The surface covered by this nanobody was a mostly helical face of a DUF3572 domain-containing protein from a Hyphomicrobiales bacterium, where hydrophobic side chains lay among acidic ones. All structures and binding effects described here were computed rather than measured.

Target sequence: MKVVNRLKVPRTKSGLNFQEAETVGAAGFSFLASEPEYFSRFASITGIDLSDVAETAGTREFLGGVLEYLMNDESLLLSFCQNNNFQPASVRSAQLILSGNNSEH

Starting nanobody: QVQLVESGGGLVQAGGSLRLSCGASGTTSGILVTGWYRQASGKQRELVASIFSSGGTNYADSVKGRFTISRDNAKNTVYLQMNSLKPEDTAVYYCKANTYRDGEPGAYWGQGTQVTVSS

Co-folded model of the target and the binder:
């Protein structure tokens, strides 16, 4: 796939590099943290609380999980995309990059 | 509807190891997160470790470096490898699966398996 968005950092077949995927993931976490109801539901489902965030929120695996959560809620995903000017396909690509290492292969 | 069955608990001496298994059956495709929780006698149930279906993991500080959570997608099974066990790890260990779709959460618990660490 040719990268259409920007050529400044073309890296992967999906048109995102790891740093771009991490940026999308971090935006996903910030989106959840910006509204108490969003974060409360996320925390309840995942067992992750705000006291753990400073130590875990920067990890690629955590950010992949955040995007996976968003992708399981169509309305929330679309709100996230609208607020951040992302395409849903780019969020899926970022999730796969952040989670698609070698753990299951 | 998800059913969880834990196994692998038992009695072990301090410094030893155990591996817990959590087998999931039923409508497992909707599981987002599976976690191990433990409850010592007279204490509140606490998160030990959790794993996303995509592979991301999280650990309580008290078990980091000693416990490893993992999953086998083909078997719908999540494992907790517990090394360097301490008497403080003595508890009933529970598996929990969380489903989530479009604002609809679900939570499913196993029956628990006893882990006893003797000094």
């Amino acid at each position: 796939m040719k990268v259409v968005n920007r050529l400044k950092v073309p890296r992967t077949k999906s048109g995102l590099n790891f740093q771009e995927a991490e940026t999308v993931g971090a935006a996903g976490f910030s989106f959840l943290a910006s509204e108490p109801e969003y974060f409360s539901r996320f925390a309840s489902i995942t067992g992750i609380d705000l006291s753990d965030v400073a130590e875990t929120a920067g990890t690629r695996e955590f950010l992949g999980g955040v995007l996976e959560y968003l992708m399981n809620d169509e309305s929330l995903l679309l709100s996230f995309c609208q607020n951040n000017n992302f395409q849903p396909a780019s969020v899926r690509s970022a999730q796969l990059i952040l989670s698609g290492n070698n753990s299951e292969h | 509807q998800v059913q969880l069955v834990e196994s692998g608990g038992g009695l072990v001496q301090a410094g030893g190891s155990l591996r817990l298994s959590c087998g999931a059956s039923g409508t497992t495709s909707g599981i987002l997160v599976t976690g191990w929780y433990r409850q010592a006698s007279g204490k509140q149930r606490e998160l030990v470790a959790s794993i996303f279906s995509s592979g991301g993991t999280n650990y309580a500080d008290s078990v980091k470096g000693r416990f490893t959570i993992s999953r086998d997608n083909a078997k719908n099974t999540v494992y907790l490898q517990m090394n360097s066990l301490k008497p403080e790890d003595t508890a009933v260990y529970y598996c929990k699966a969380n489903t989530y779709r479009d604002g609809e959460p679900g939570a499913y618990w196993g029956q628990g398996t006893q882990v006893t660490v003797s000094s």

Numbering runs sequentially along each chain, not by an antibody scheme. Initially, CDR1 and CDR2 lay around target Thr46 and Glu68, while CDR3 reached from target Ile45 to Asn72 and Asp73. Each candidate was compared with the best design so far, the parent sequence.

## Candidate 1

In p.Phe52Trp/p.Glu104Asp, the original CDR2 phenylalanine had rested on target Thr46, Ile48 and Gly65, while the CDR3 glutamate had no stable partner. The mutant was predicted to be affinity-enhancing and became the parent sequence. Trp52 hydrogen-bonded to the target Thr46 backbone and lay against Ile48, Glu61 and Phe62. Binder Asp104 remained unengaged, so the larger ring and its NH donor were the likelier cause, though not tested alone.

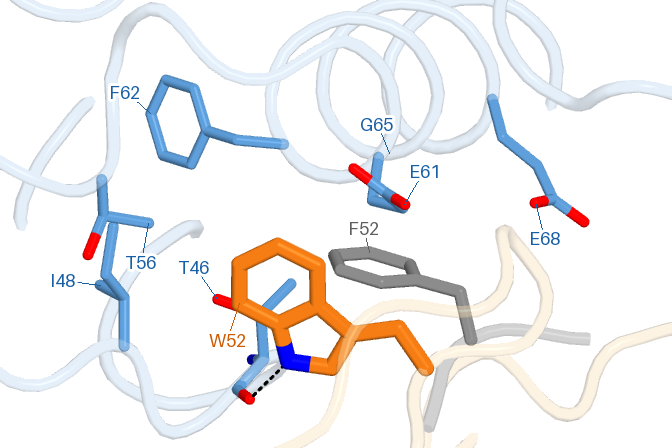
Binder p.Phe52Trp, old side chain gray and new orange, with target Thr46, Ile48, Glu61 and Phe62 in blue. Here and below, any dashes link polar atoms that lie close in one sampled model; the text follows the consensus of the predictions, so the two can differ.

## Candidate 2

Binder Val33, in CDR1, and Trp52 both touched target Thr46. Adding p.Val33Thr/p.Trp52His was expected to make binding far weaker. No reliable pose emerged; perhaps the more polar pair covered this hydrophobic patch poorly.

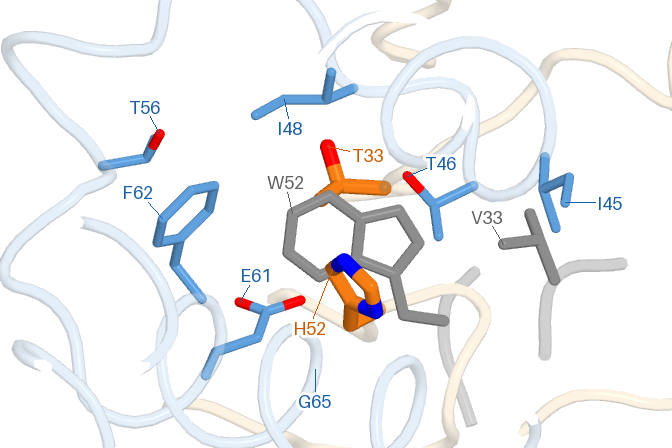
Binder p.Val33Thr/p.Trp52His with target Ile45, Thr46, Ile48 and Phe62.

## Candidate 3

Before p.Gly56Asp/p.Asn98Gly, the CDR2 glycine grazed target Glu61, and the CDR3 asparagine hydrogen-bonded to the target Ile45 backbone. Predicted binding went down sharply. The complex could not be placed with confidence, but repulsion from Glu61 and loss of that bond were plausible causes.

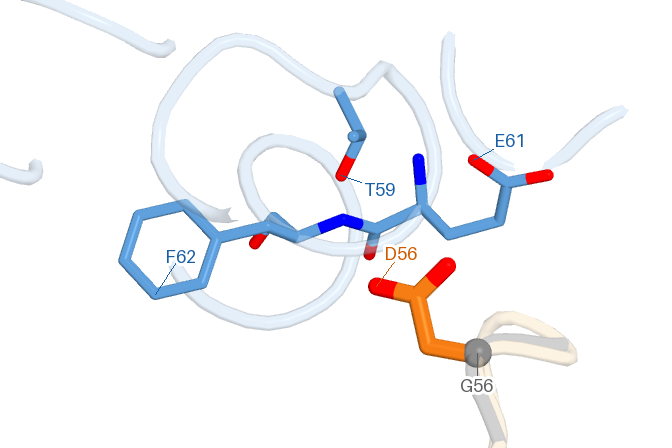
Binder p.Gly56Asp laid onto the parent's pose, with target Thr59, Glu61 and Phe62.

## Candidate 4

The CDR2 pair p.Trp52Arg/p.Ser54Tyr replaced the indole and a serine that bonded to the target Glu61 backbone and touched Gly64. Modelling indicated impaired binding. Tyr54 lay along target Glu61, Gly64 and Gly65, but Arg52 only brushed target Thr46 through Ile48, suggesting that lost indole packing outweighed any gain.

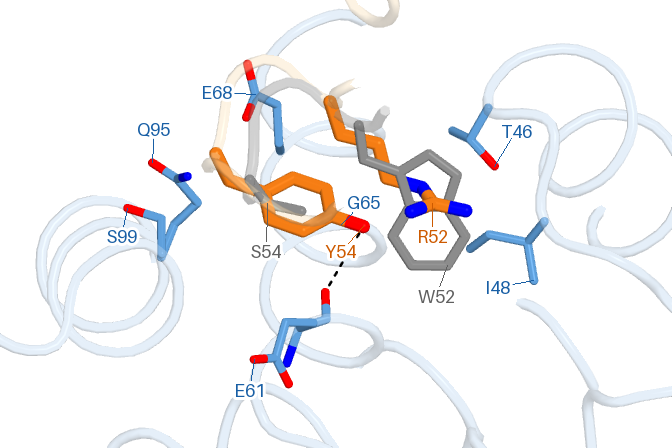
Binder p.Trp52Arg/p.Ser54Tyr with target Thr46, Ile48, Glu61 and Gly65.

## Candidate 5

With p.Trp52Glu/p.Ser53His, CDR2 exchanged the ring against target Ile48 and Phe62 and a serine hydrogen-bonded to target Glu68. The prediction classed this mutant as strongly affinity-reducing. It had no dependable pose; a carboxylate probably suited neither the hydrophobic patch nor nearby target Glu61.

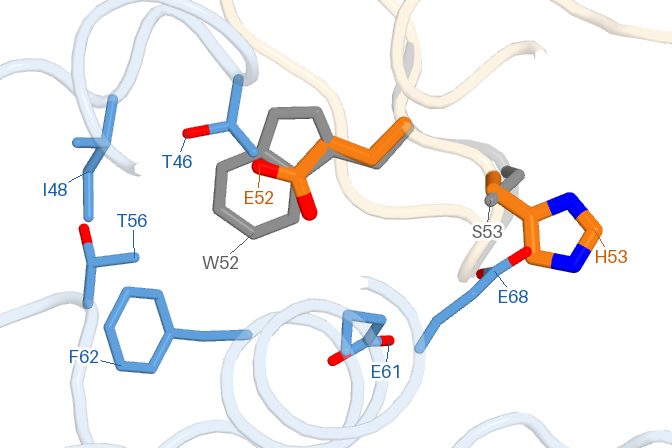
Binder p.Trp52Glu/p.Ser53His laid onto the parent's pose, with target Ile48, Glu61, Phe62 and Glu68.

## Candidate 6

Next, p.Gly56Phe/p.Tyr100Leu changed the glycine near target Glu61 and a CDR3 tyrosine that contacted target Arg41, Ile45 and Tyr69 and hydrogen-bonded to Asn72 and Asp73. Adding these was expected to make binding far tighter, and both joined the parent sequence. Phe56 nestled against target Ile48, Thr56, Glu61 and Phe62, while Leu100 met target Tyr69 and Asn72. Covering more hydrophobic surface in CDR2 could explain the gain, although the two contributions were not separated.

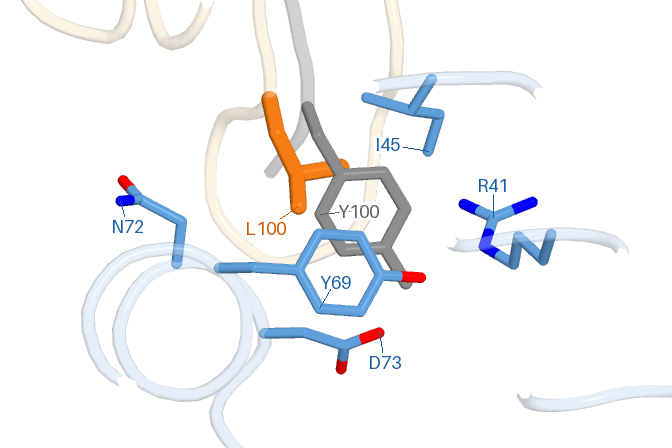
Binder p.Tyr100Leu with target Arg41, Ile45, Tyr69, Asn72 and Asp73.

## Candidate 7

Before p.Leu32Trp/p.Gly103Arg, the CDR1 leucine leaned on target Glu68 and Tyr69, and the CDR3 glycine's backbone bonded to target Arg41 and Asn72. Computed binding went down. Trp32 additionally reached target Phe42, Ile45 and Thr46, but Arg103 held nothing steadily and CDR2 lost contacts. The added bulk may have shifted the binder.

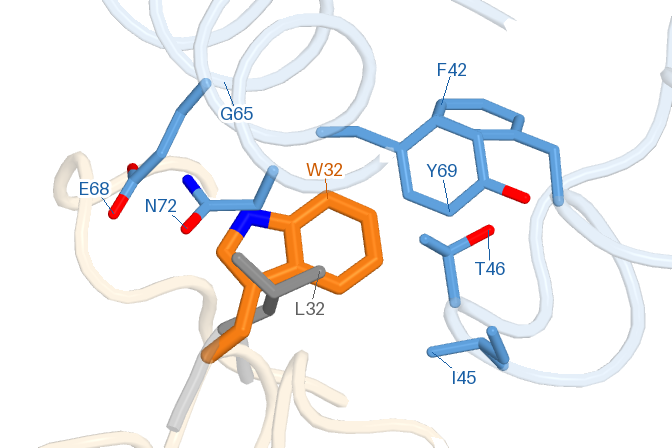
Binder p.Leu32Trp with target Phe42, Ile45, Glu68 and Tyr69.

## Candidate 8

The pair p.Trp52Phe/p.Gly103Trp altered that glycine and the indole, which now sat among target Phe42, Thr46, Ile48, Phe62 and Gly65. The model returned severely impaired binding, without a trustworthy pose. Since the starting binder had accommodated Phe52, crowding at position 103 probably contributed.

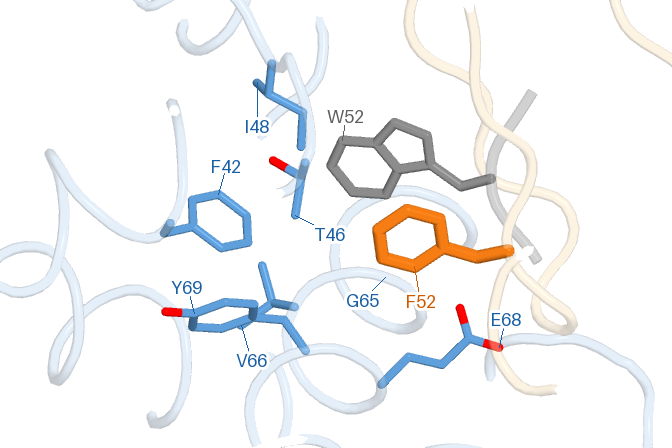
Binder p.Trp52Phe with target Phe42, Thr46, Ile48 and Gly65.

## Candidate 9

In p.Ser54Arg/p.Leu100Pro, the serine had bonded to the target backbone at Glu61, Gly65 and Gly100, and the leucine had touched target Tyr69 and Asn72. The mutant was predicted to be roughly affinity-neutral and was not kept. Arg54 formed a salt bridge with target Glu68, and Pro100 met target Ile45. These gains possibly offset lost hydrogen bonds, including those from binder Asn98 to target Ile45 and binder Gly103 to target Asn72.

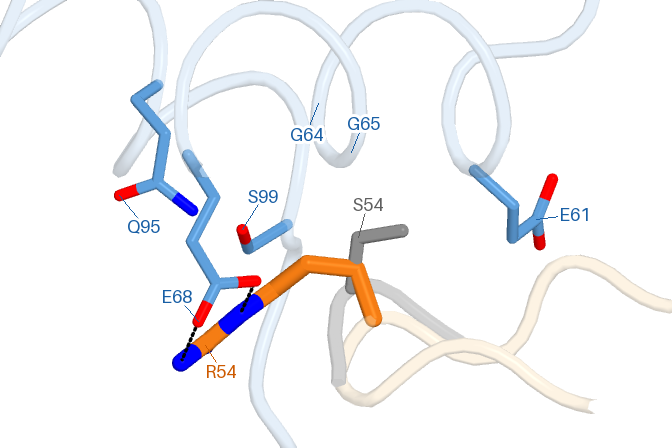
Binder p.Ser54Arg with target Glu61, Gly65 and Glu68.

## Candidate 10

Binder Val33 rested on target Thr46, and binder Ser54 fitted against target Gly64 and Ser99. Introducing p.Val33Tyr/p.Ser54His was expected to weaken binding. Tyr33 added target Ile45 and His54 hydrogen-bonded to target Glu68, but the serine's backbone bonds vanished and binder Leu32 left target Glu68 and Tyr69. The rings may have displaced their neighbours.

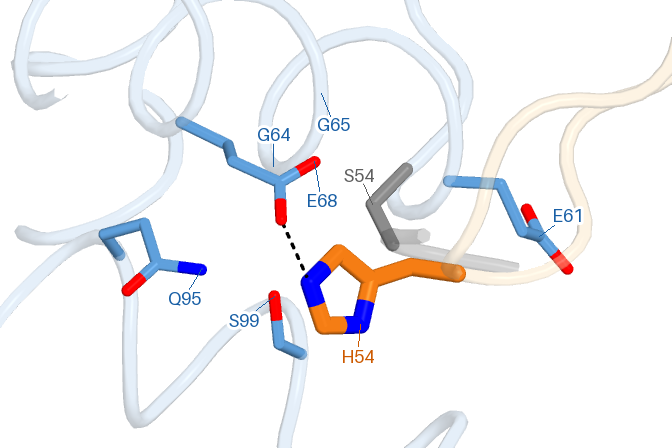
Binder p.Ser54His with target Gly64, Glu68 and Ser99.

## Candidate 11

The substitutions p.Leu32Val/p.Gly55Asp changed the leucine on target Glu68 and Tyr69 and a CDR2 glycine skimming target Glu61. Modelled binding fell. Val32 only grazed target Ile45 and Asn72, and Asp55 scarcely met target Glu61. Valine was probably too short, and the added acid may also have been unwelcome.

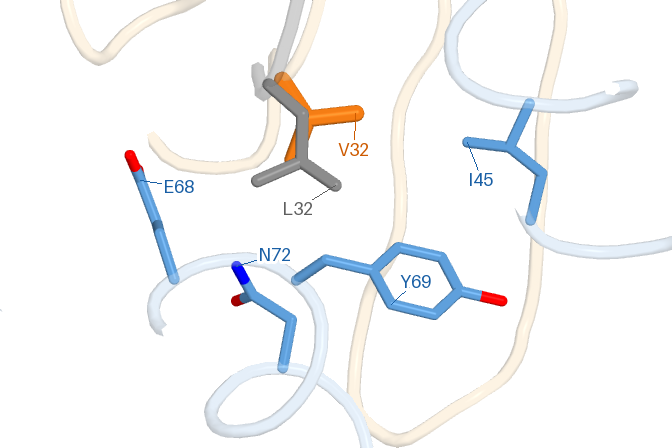
Binder p.Leu32Val with target Ile45, Glu68, Tyr69 and Asn72.

## Candidate 12

Both CDR3 residues replaced in p.Asp102Leu/p.Gly103Leu had made backbone bonds to target Asn72, with the aspartate close to acidic target Asp73 and Glu74. The calculation gave greatly impaired binding. Neither leucine found a lasting contact, so an altered loop shape likely cost more than relieving charge repulsion gained.

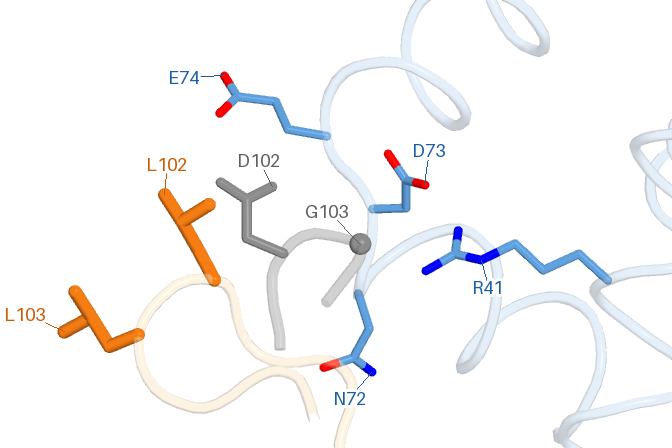
Binder p.Asp102Leu/p.Gly103Leu with target Arg41, Asn72, Asp73 and Glu74.

## Candidate 13

In p.Phe56Tyr/p.Gly103Asn, the ring had covered target Ile48, Thr56, Glu61 and Phe62, and the glycine had held target Arg41 and Asn72. The predicted classification was affinity-reducing. Tyr56 gained a hydrogen bond to target Thr56 but left Ile48. Binder Asn103 disengaged and Asp102 lost its bond to target Asn72, so either substitution could have been responsible.

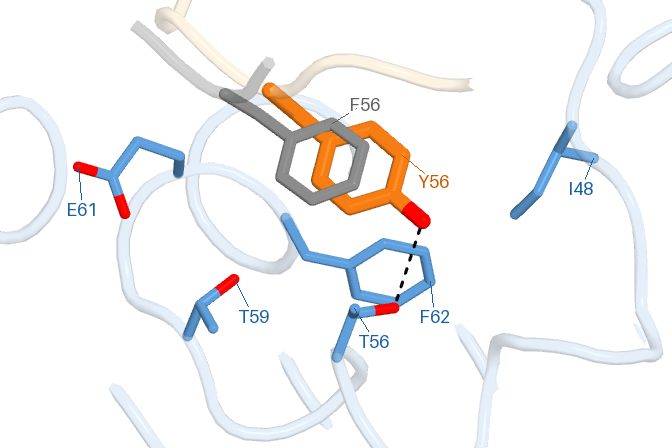
Binder p.Phe56Tyr with target Ile48, Thr56, Glu61 and Phe62.

## Candidate 14

Binder Trp52 occupied the patch around target Phe42 and Phe62, while binder Leu100 lay on target Tyr69 and Asn72. Adding p.Trp52Glu/p.Leu100His was expected to make binding much weaker. No convincing pose resulted, as with the earlier glutamate here, consistent with a penalty for burying charge.

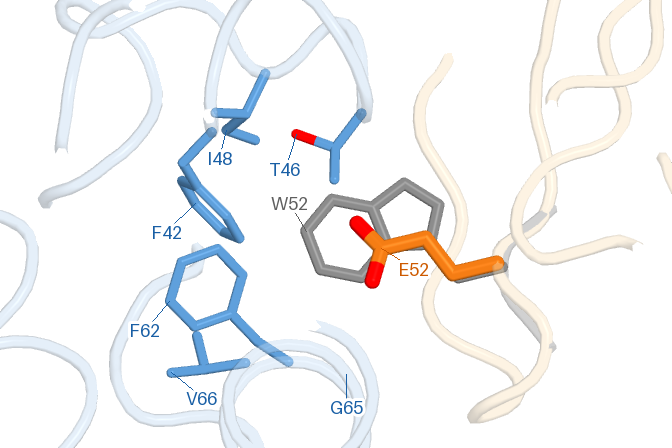
Binder p.Trp52Glu laid onto the parent's pose, with target Phe42, Ile48 and Phe62.

## Candidate 15

The pair p.Leu32Lys/p.Gly103Leu replaced the leucine beside target Glu68 and Tyr69 and the glycine bonded to target Arg41 and Asn72. Predicted binding dropped steeply. Lys32 made a salt bridge to target Glu68 but gave up Tyr69, and Leu103 had no steady partner. An ion pair apparently could not repay the lost packing and backbone bonds.

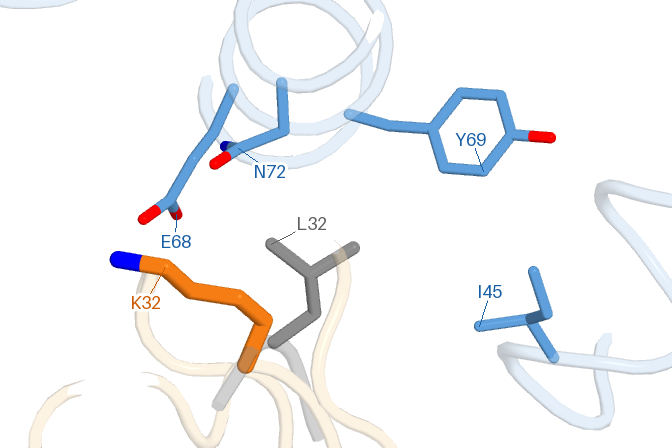
Binder p.Leu32Lys with target Ile45, Glu68, Tyr69 and Asn72.

## Candidate 16

With p.Asp102Glu/p.Gly103Asp, the CDR3 residues paired with the target Asn72 backbone were both changed. Modelling pointed to impaired binding. Glu102 retained only an unfavourable approach to target Glu74, and Asp103 made no persistent contact. Extra negative charge and the loss of glycine's flexibility were both plausible reasons.

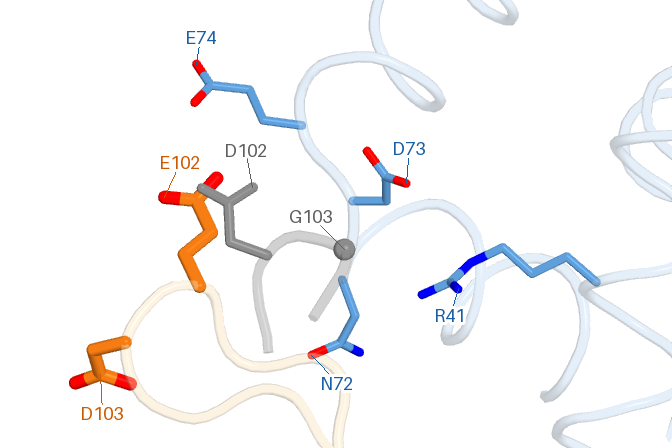
Binder p.Asp102Glu/p.Gly103Asp with target Arg41, Asn72, Asp73 and Glu74.

## What this target wants

The best design was candidate 6, carrying p.Phe52Trp/p.Gly56Phe/p.Tyr100Leu/p.Glu104Asp. It was predicted to bind far better than the starting nanobody, with a confidently modelled interface.

Final sequence: QVQLVESGGGLVQAGGSLRLSCGASGTTSGILVTGWYRQASGKQRELVASIWSSGFTNYADSVKGRFTISRDNAKNTVYLQMNSLKPEDTAVYYCKANTLRDGDPGAYWGQGTQVTVSS

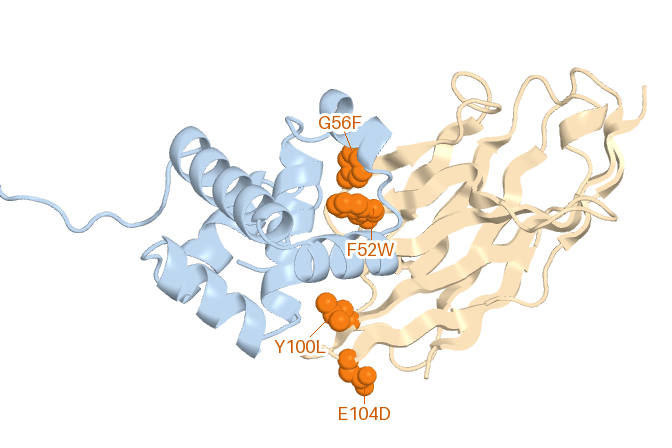
The whole final complex, target pale blue and binder pale orange, with side chains that differ from the start as orange spheres.

The predictions favoured an aromatic pair in CDR2, Trp52 and Phe56, over the hydrophobic patch around target Ile48 and Phe62. Beside them, binder Ser53 bonded to target Glu68 and the small Ser54 to the target backbone. Leucines at binder positions 32 and 100 covered target Tyr69, although a binder with Arg54 and Pro100 together fared about equally. Binder Val33, Asn98 and Pro105 lined target Ile45 and Thr46, while binder Asp102 and Gly103 paired through their backbones with target Asn72.

The predictions disfavoured polar or charged residues at binder position 52, added acids near target Glu61 or Glu74, and every candidate that replaced binder Leu32 or Gly103. Because substitutions always came in pairs, these preferences remained inferences. Across the run, a new salt bridge or hydrogen bond was seldom enough to improve predicted binding when existing packing and backbone contacts were lost.